# Side-chain mutations in a minibinder against toxin Doc

The site on toxin Doc from Peptoniphilaceae poses a problem of mixed chemistry. Its largely helical surface sets leucine, isoleucine and methionine side chains among charged and polar ones, so a binder has to cover nonpolar patches while leaving the neighbouring polar groups either paired or in water.

Target sequence: MISLTKRQVIMLHKSLIEQFGGERGVRDENLLDLSLNSPFQTFGGKDLYKGNINKIVHLGFSLIKNHPFIDGNKRIGTHVMLVLLEINGYSLKYCQKELIEIIMSVSASEKTEKDLLEWTRNHIL

Starting minibinder, 66 residues: MNALVITMHKLLLKLAAQGIDPEEAKRIIEEYLRKRGYDVEIEVTEYPDGSPAFRLKDAEDEDGLR

Co-folded model of the target and the binder:
Amino acid sequence: MISLTKRQVIMLHKSLIEQFGGERGVRDENLLDLSLNSPFQTFGGKDLYKGNINKIVHLGFSLIKNHPFIDGNKRIGTHVMLVLLEINGYSLKYCQKELIEIIMSVSASEKTEKDLLEWTRNHIL
Amino acid sequence: MNALVITMHKLLLKLAAQGIDPEEAKRIIEEYLRKRGYDVEIEVTEYPDGSPAFRLKDAEDEDGLR
Repeated sequence: MISLTKRQVIMLHKSLIEQFGGERGVRDENLLDLSLNSPFQTFGGKDLYKGNINKIVHLGFSLIKNHPFIDGNKRIGTHVMLVLLEINGYSLKYCQKELIEIIMSVSASEKTEKDLLEWTRNHIL
Repeated sequence: MNALVITMHKLLLKLAAQGIDPEEAKRIIEEYLRKRGYDVEIEVTEYPDGSPAFRLKDAEDEDGLR
């Protein structure tokens, strides 16, 4: 799986803050590290999140829910997920309204990571 | 999410991995988009730690994820 380094994610976050506004900065470095590392965790020598789509969705979900940045956590989690899907050869089809609805529901704990994964799989071409 | 912003970010990651500096990356991405019918300008901001941030001018500045 092609992934992003911590420095790359921080660069994207800075760029999203400049693009769309919000307060700059990392709120909790340990939560950022946890979010970036957790998709690649193993148990008994086997991946906890099996396959690229599962890992990418888990990363996006973790950034949204763990709030590692001061501001723009929904935005960076969504953006990282979408960019990683494209880099890894997946094409998504969705309208902006659908995306906003699922991300806002996940952020509000009205929908789960499983719901985000199902949404994502249903929008891959 | 604005498709041009996603495209800009994808290209930035590739160019940064090649060691291309921010101002050259800006020019390359602007030319790439111009060849595809998008006459856009990228604004580069330098943070106090010396790192760059990139903003796509003329894109919508609202994505609904505030």

Every structure here is computed, and every outcome comes from comparing predicted interfaces rather than from measurement.

The starting design meets the target with its first helix, two strands and several loop residues, including its C-terminal tail. It serves as the initial running best, and each mutant is made from, and compared with, the running best at that point.

## F54Q

According to the prediction, the F54Q mutant binds the target far worse than the running best. F54, on the binder's second strand, makes a backbone hydrogen bond to target S15. Glutamine has the same backbone groups, yet the mutant cannot be placed reliably on the target. The large aromatic side chain may be needed to hold the strand in position.

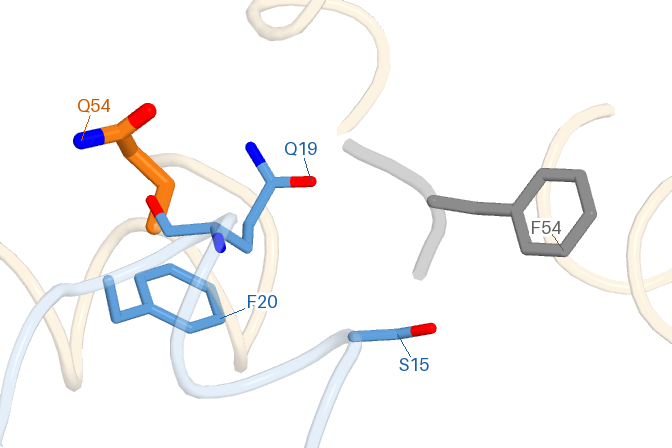
F54Q laid onto the earlier design's pose, with the old side chain in gray, the new one in orange, and target S15, Q19 and F20 in blue. The close-ups each come from a single predicted structure, whose polar contacts are dashed; the discussion ignores those that don't recur across predictions.

## L56T

If L56T is made, the binder is expected to bind the target worse. This second-strand residue keeps its backbone hydrogen bond to target Q19, and binder P52 even gains a contact with target M11. The contacts do not explain the decline, though the smaller, more polar threonine may support local packing less well.

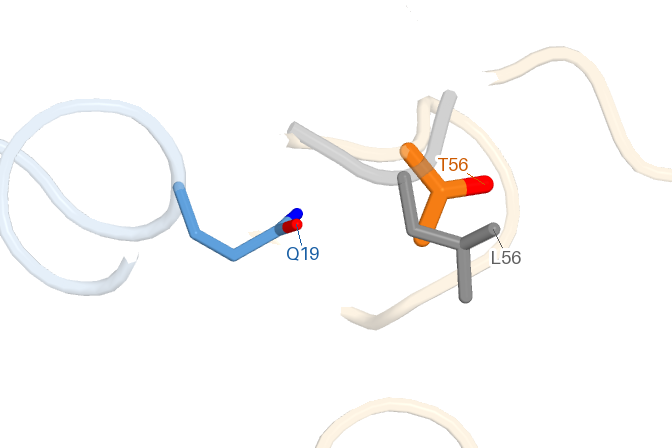
L56T beside target Q19.

## L56Q/L65S

The L56Q/L65S mutant probably binds far worse, going by the prediction. In the running best, the backbone of binder L56 bonds to target Q19, while L65 in the tail rests against target T78, I100 and I103. With both leucines made polar, no dependable binding arrangement emerges. Loss of hydrophobic packing is a plausible cause, but the damage cannot be divided between the mutations.

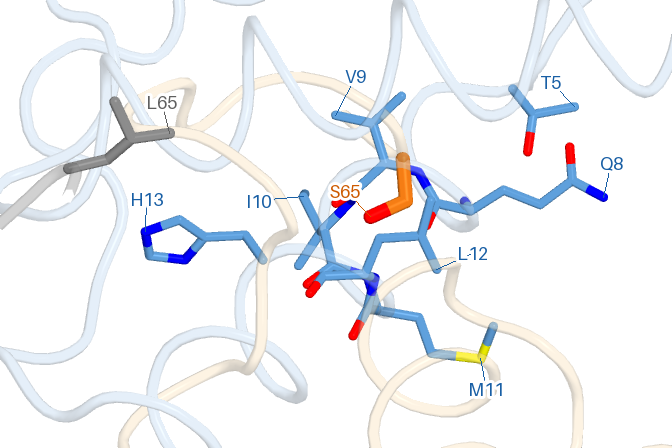
L65S, from the double mutant laid onto the earlier design's pose, with target residues including Q8, M11 and L12.

## L65D

The predicted affinity with L65D trails that of the running best. Aspartate gives up the leucine's contacts with target T78, I100 and I103, lying instead against target K74 and making a backbone hydrogen bond to R75. Binder D63 also loses its salt bridge to target R75. Placing an acid near these basic residues apparently does not make up for uncovering the nonpolar patch.

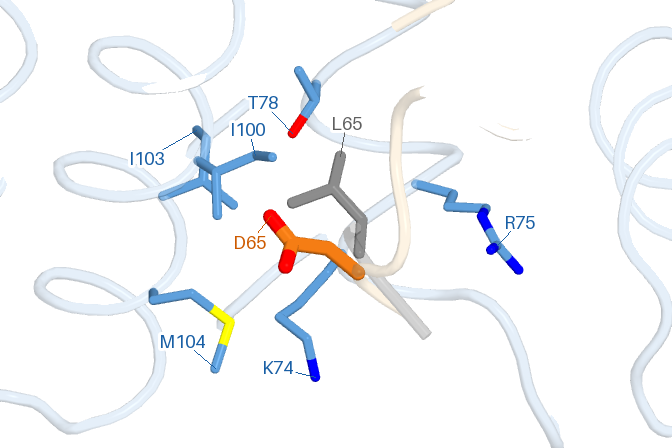
L65D among target K74, R75, T78, I100 and I103.

## H9Y

The prediction has the H9Y mutant binding worse than the running best. H9, on the binder's first helix, sits against target L12, S15, L16 and H79 and hydrogen bonds to H79. Tyrosine touches the same residues but lacks that bond. Binder I6 also loses contact with target H79, and binder L13 with target L12, although binder M1 picks up target T78 and L99. The longer ring likely puts its polar group out of register and disturbs the helix's fit.

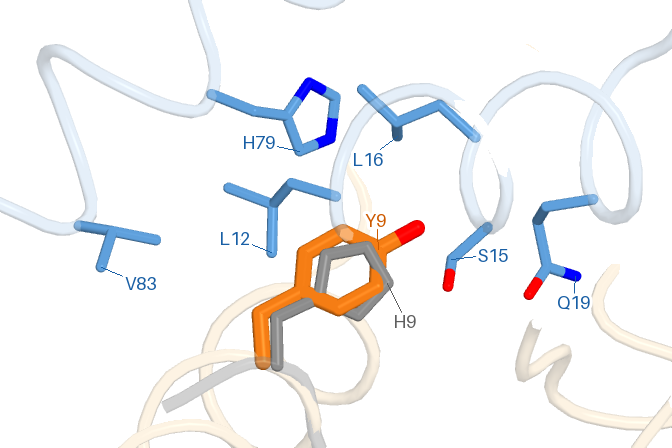
H9Y with target L12, S15, L16 and H79.

## R55N/L65T

If R55N and L65T are made together, predicted binding becomes far worse. Binder R55 normally lies along target E18 and Q19, and binder L65 covers target T78, I100 and I103. The double mutant has no trustworthy position on the target. Both replacements are shorter and may fail to reach these surfaces, but this pair does not show which matters more.

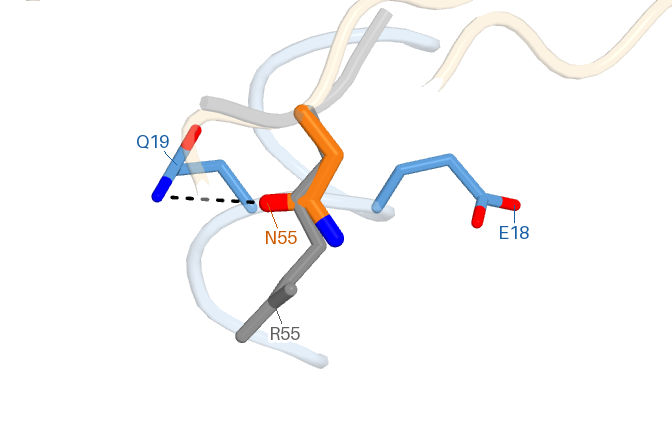
R55N next to target E18 and Q19.

## D63E

The D63E mutant probably binds about equally well, as modelled. In the binder's tail, D63 touches target F20, forms a salt bridge with R75 and makes a backbone hydrogen bond to Q96. Glutamate keeps the charge but only grazes target I100, and binder R66 loses its backbone bond to target K74. The aspartate's contacts seem to contribute less than their appearance suggests. D63 is retained.

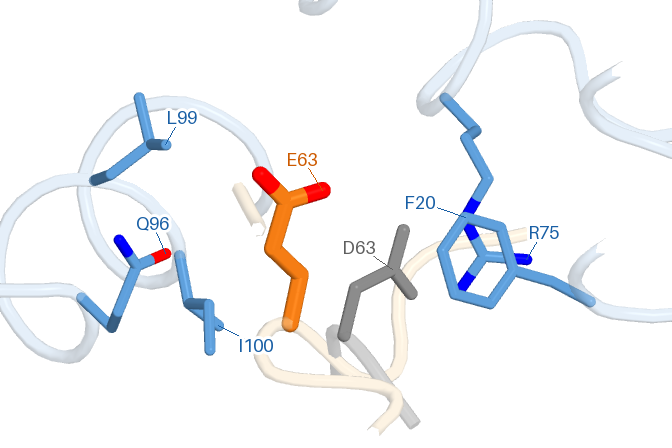
D63E with target F20, R75, Q96 and I100.

## R55P

The computed affinity with R55P falls far below that of the running best. Arginine runs along target E18 and Q19, whereas the proline mutant finds no convincing placement. Proline removes the long, positively charged side chain, lacks a backbone NH and fits poorly within most strands. It may therefore also distort binder F54 and L56 on either side, whose backbones bond to the target.

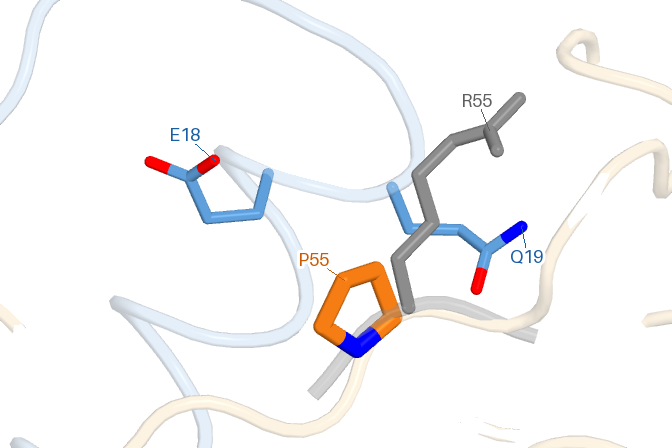
R55P next to target E18 and Q19.

## T45S

According to the prediction, the T45S mutant binds much like the running best. T45, on the binder's first strand, only brushes target E18 and R24, and serine keeps a faint contact with E18. Threonine's extra methyl group appears to do little at this edge of the interface. The mutation is not carried forward.

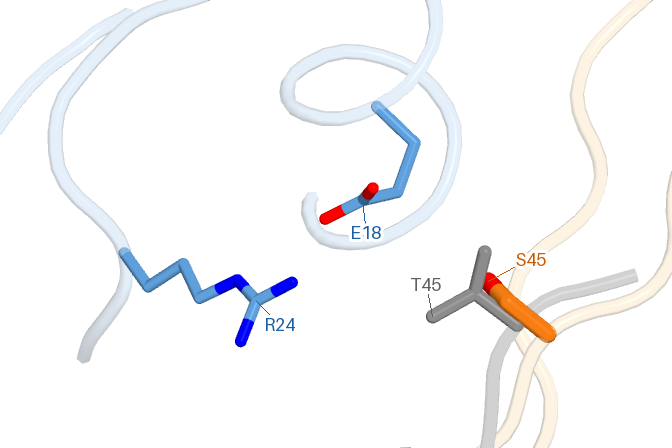
T45S near target E18 and R24.

## I6L/D61K

If I6L/D61K is made, the binder is expected to bind about equally well. On the first helix, I6 contacts target H79 and L82, while leucine keeps only H79. Binder loop residue 61 skims target F20 as either aspartate or lysine. A conservative hydrophobic swap and a peripheral charge reversal seem tolerable, though opposing effects could be cancelling. Neither is kept.

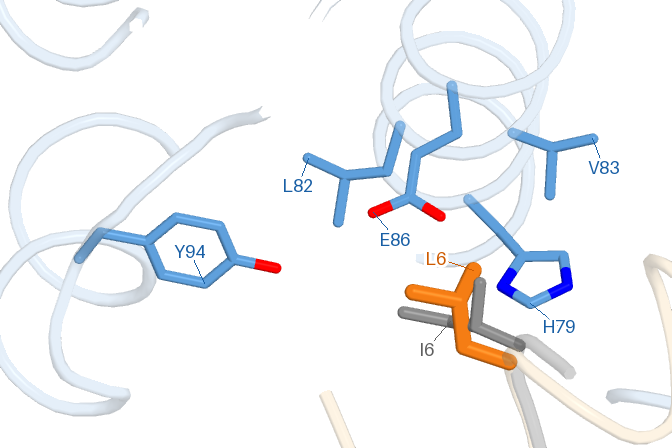
I6L with target H79, L82, V83 and E86.

## F54S

The F54S mutant probably binds far worse, by the computed comparison. As with glutamine, no reliable complex is predicted, so the backbone hydrogen bond to target S15 can no longer be assigned. Polar replacements of different sizes now give the same result. This suggests that phenylalanine's nonpolar bulk supports the strand in a way its target contacts do not reveal.

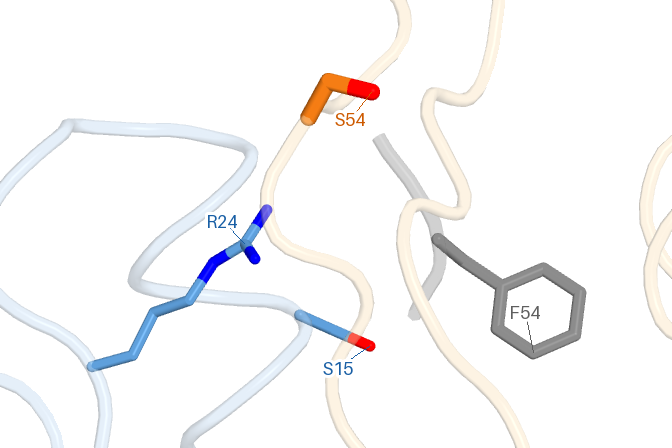
F54S laid onto the earlier design's pose, with target S15 and R24.

## R66M

The predicted affinity with R66M roughly equals that of the running best. The binder's C-terminal arginine makes a backbone hydrogen bond to target K74, whereas methionine has only glancing contact with target K74 and R75. Chain ends are often mobile, which may be why losing the bond and the side-chain charge costs so little. R66 stays.

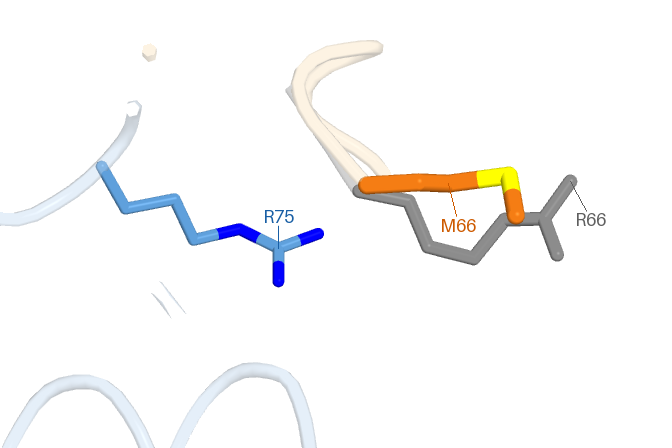
R66M beside target R75.

## D63V

In the prediction, the D63V mutant binds about as well as the running best. Valine makes no consistent target contact, giving up aspartate's interactions with target F20, R75 and Q96. Binder E62 gains a backbone hydrogen bond to target R75 and binder M1 reaches target T78, while binder Y47 loses its bond to target R24. Together with D63E, this suggests that the tail can adjust to different side chains here. The running best is unchanged.

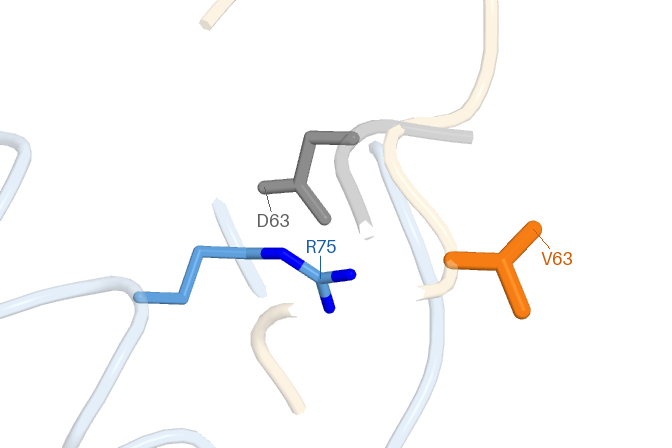
D63V with target R75, the old binder laid onto the new pose.

## D49S

If D49S is made, the binder is predicted to bind worse. D49, in the loop between the binder's strands, forms a salt bridge with target K14, but serine holds no lasting contact. Binder Y47 loses its hydrogen bond to target E18, and binder M1 loses its contacts with target H79 and Q96. The tail gains interactions with target D71, K74 and R75, evidently too little to compensate. The charge pair may help to seat this end of the strands.

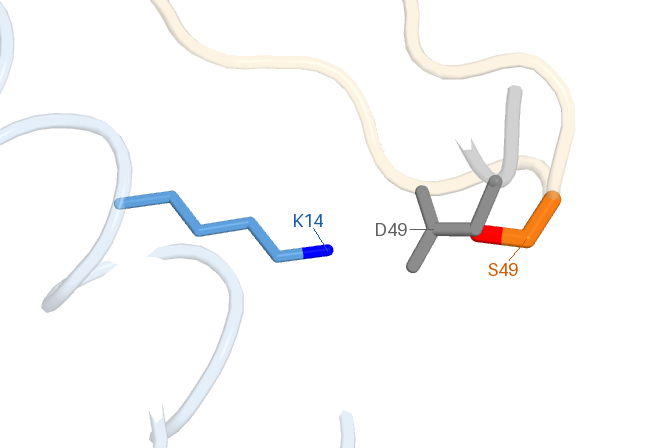
D49S beside target K14.

## L56I

The L56I mutant probably binds better, as modelled, and becomes the running best. Its backbone hydrogen bond to target Q19 is the same as before, so the contacts offer no explanation. Isoleucine branches at the beta carbon, which generally favors a strand conformation. Threonine branches there too and fares worse, so any such benefit seems to require a fully hydrophobic side chain.

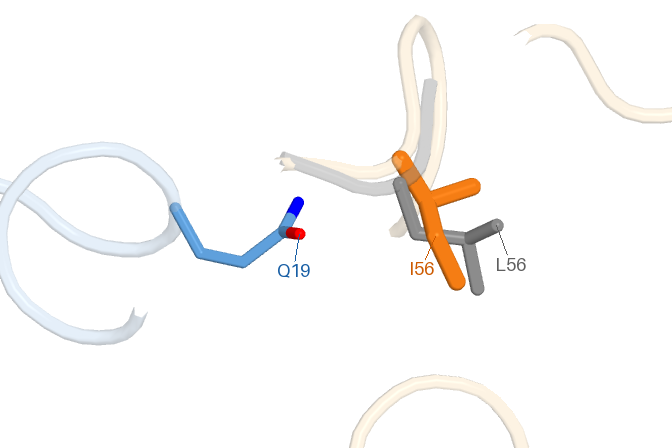
L56I beside target Q19.

## A59L

The predicted affinity conferred by A59L exceeds that of the running best, and the mutation is carried forward with L56I. This binder loop residue scarcely meets target Q19 as either alanine or leucine. The changes lie elsewhere: binder M1 trades target F20 for L82, binder L65 gains a backbone hydrogen bond to target R75, and binder Y47 loses its bond to target R24. The benefit is presumably indirect, perhaps arising from how the larger side chain settles the loop.

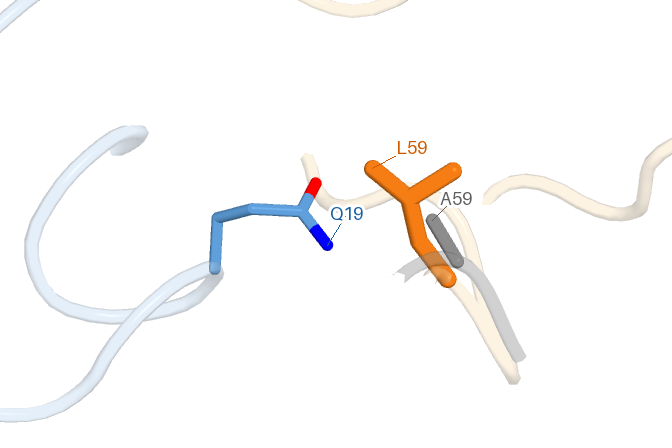
A59L near target Q19.

## A16L/A53V

According to the prediction, the A16L/A53V mutant binds better than the running best, and both mutations are kept. On the binder's first helix, A16 has no stable target contact, but leucine reaches target M11. On the second strand, valine retains alanine's contacts with target K14 and E18 and adds S15.

Nearby, binder S51 gains contact with target M11 as binder L13 loses it. Binder H9 exchanges its packing against target S15 and L16 for a hydrogen bond to S15, and binder M1 reaches target L99. The added nonpolar bulk plausibly fills space that the alanines leave open, but neither mutation can be credited alone.

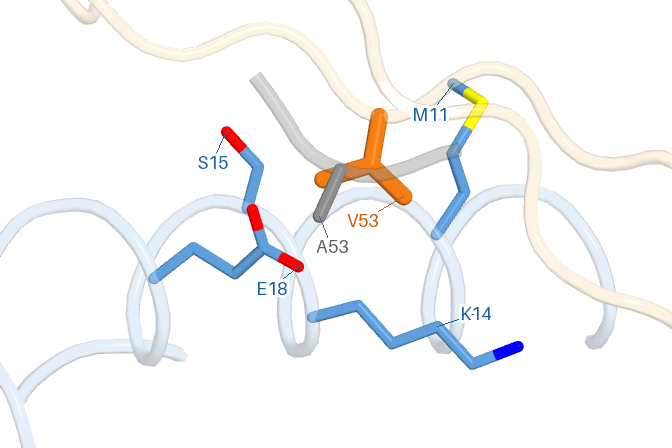
A53V with target M11, K14, S15 and E18.

## V53M

If V53M is made, the binder is expected to bind worse. Valine contacts target K14, S15 and E18, while methionine keeps only E18. Binder Y47 shifts its hydrogen bond from target E18 to the backbone of K14. Binder S51 and K10 lose their packing against target M11 and E86, respectively, although binder H9 regains target L16. A long, flexible side chain seems to fit less well than a compact one where the strand meets the target helix, and V53 stays.

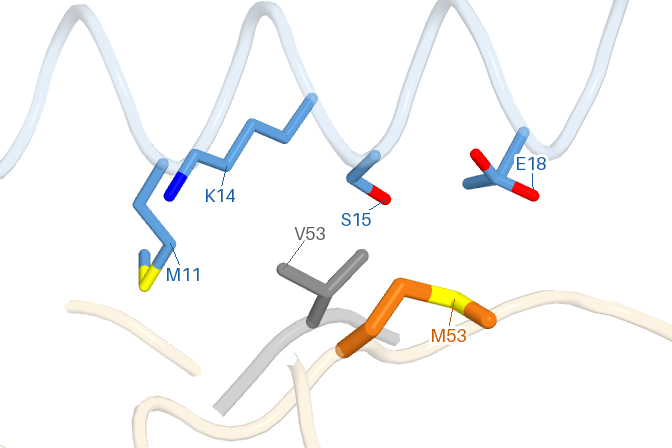
V53M with target M11, K14, S15 and E18.

## A16L/A53V/L56I/A59L

The overall best design carries A16L/A53V/L56I/A59L. It is predicted to bind far better than the starting design, and its interface is modelled with confidence.

Final sequence: MNALVITMHKLLLKLLAQGIDPEEAKRIIEEYLRKRGYDVEIEVTEYPDGSPVFRIKDLEDEDGLR

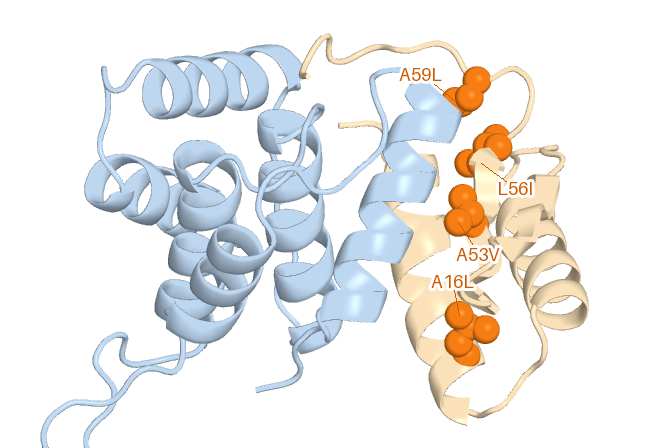
The whole final complex, with the target in pale blue, the binder in pale orange and the side chains changed by A16L/A53V/L56I/A59L as orange spheres.

## What this target wants from a binder

The predictions favor a well-supported second strand lying along target K14, S15, E18 and Q19, with backbone hydrogen bonds from binder positions 54 and 56. The preferred side chains are compact valine at 53, aromatic phenylalanine at 54, long arginine at 55 and hydrophobic, beta-branched isoleucine at 56. In the preceding loop, aspartate at 49 supplies a partner for target K14.

On the binder's helix, they favor histidine at 9, which hydrogen bonds to target H79. Leucine at 16 covers target M11, though its benefit is seen only together with V53. Toward the C terminus, leucine is favored at 65, against target T78 and I103, and at 59, where it seems to act indirectly.

The changes to avoid, by these predictions, are polar residues at binder positions 54, 56 and 65, proline at 55, methionine at 53, tyrosine at 9 and loss of the acid at 49. The substitutions tried at 45, 63 and 66, and at 6 and 61 together, make little difference to predicted binding.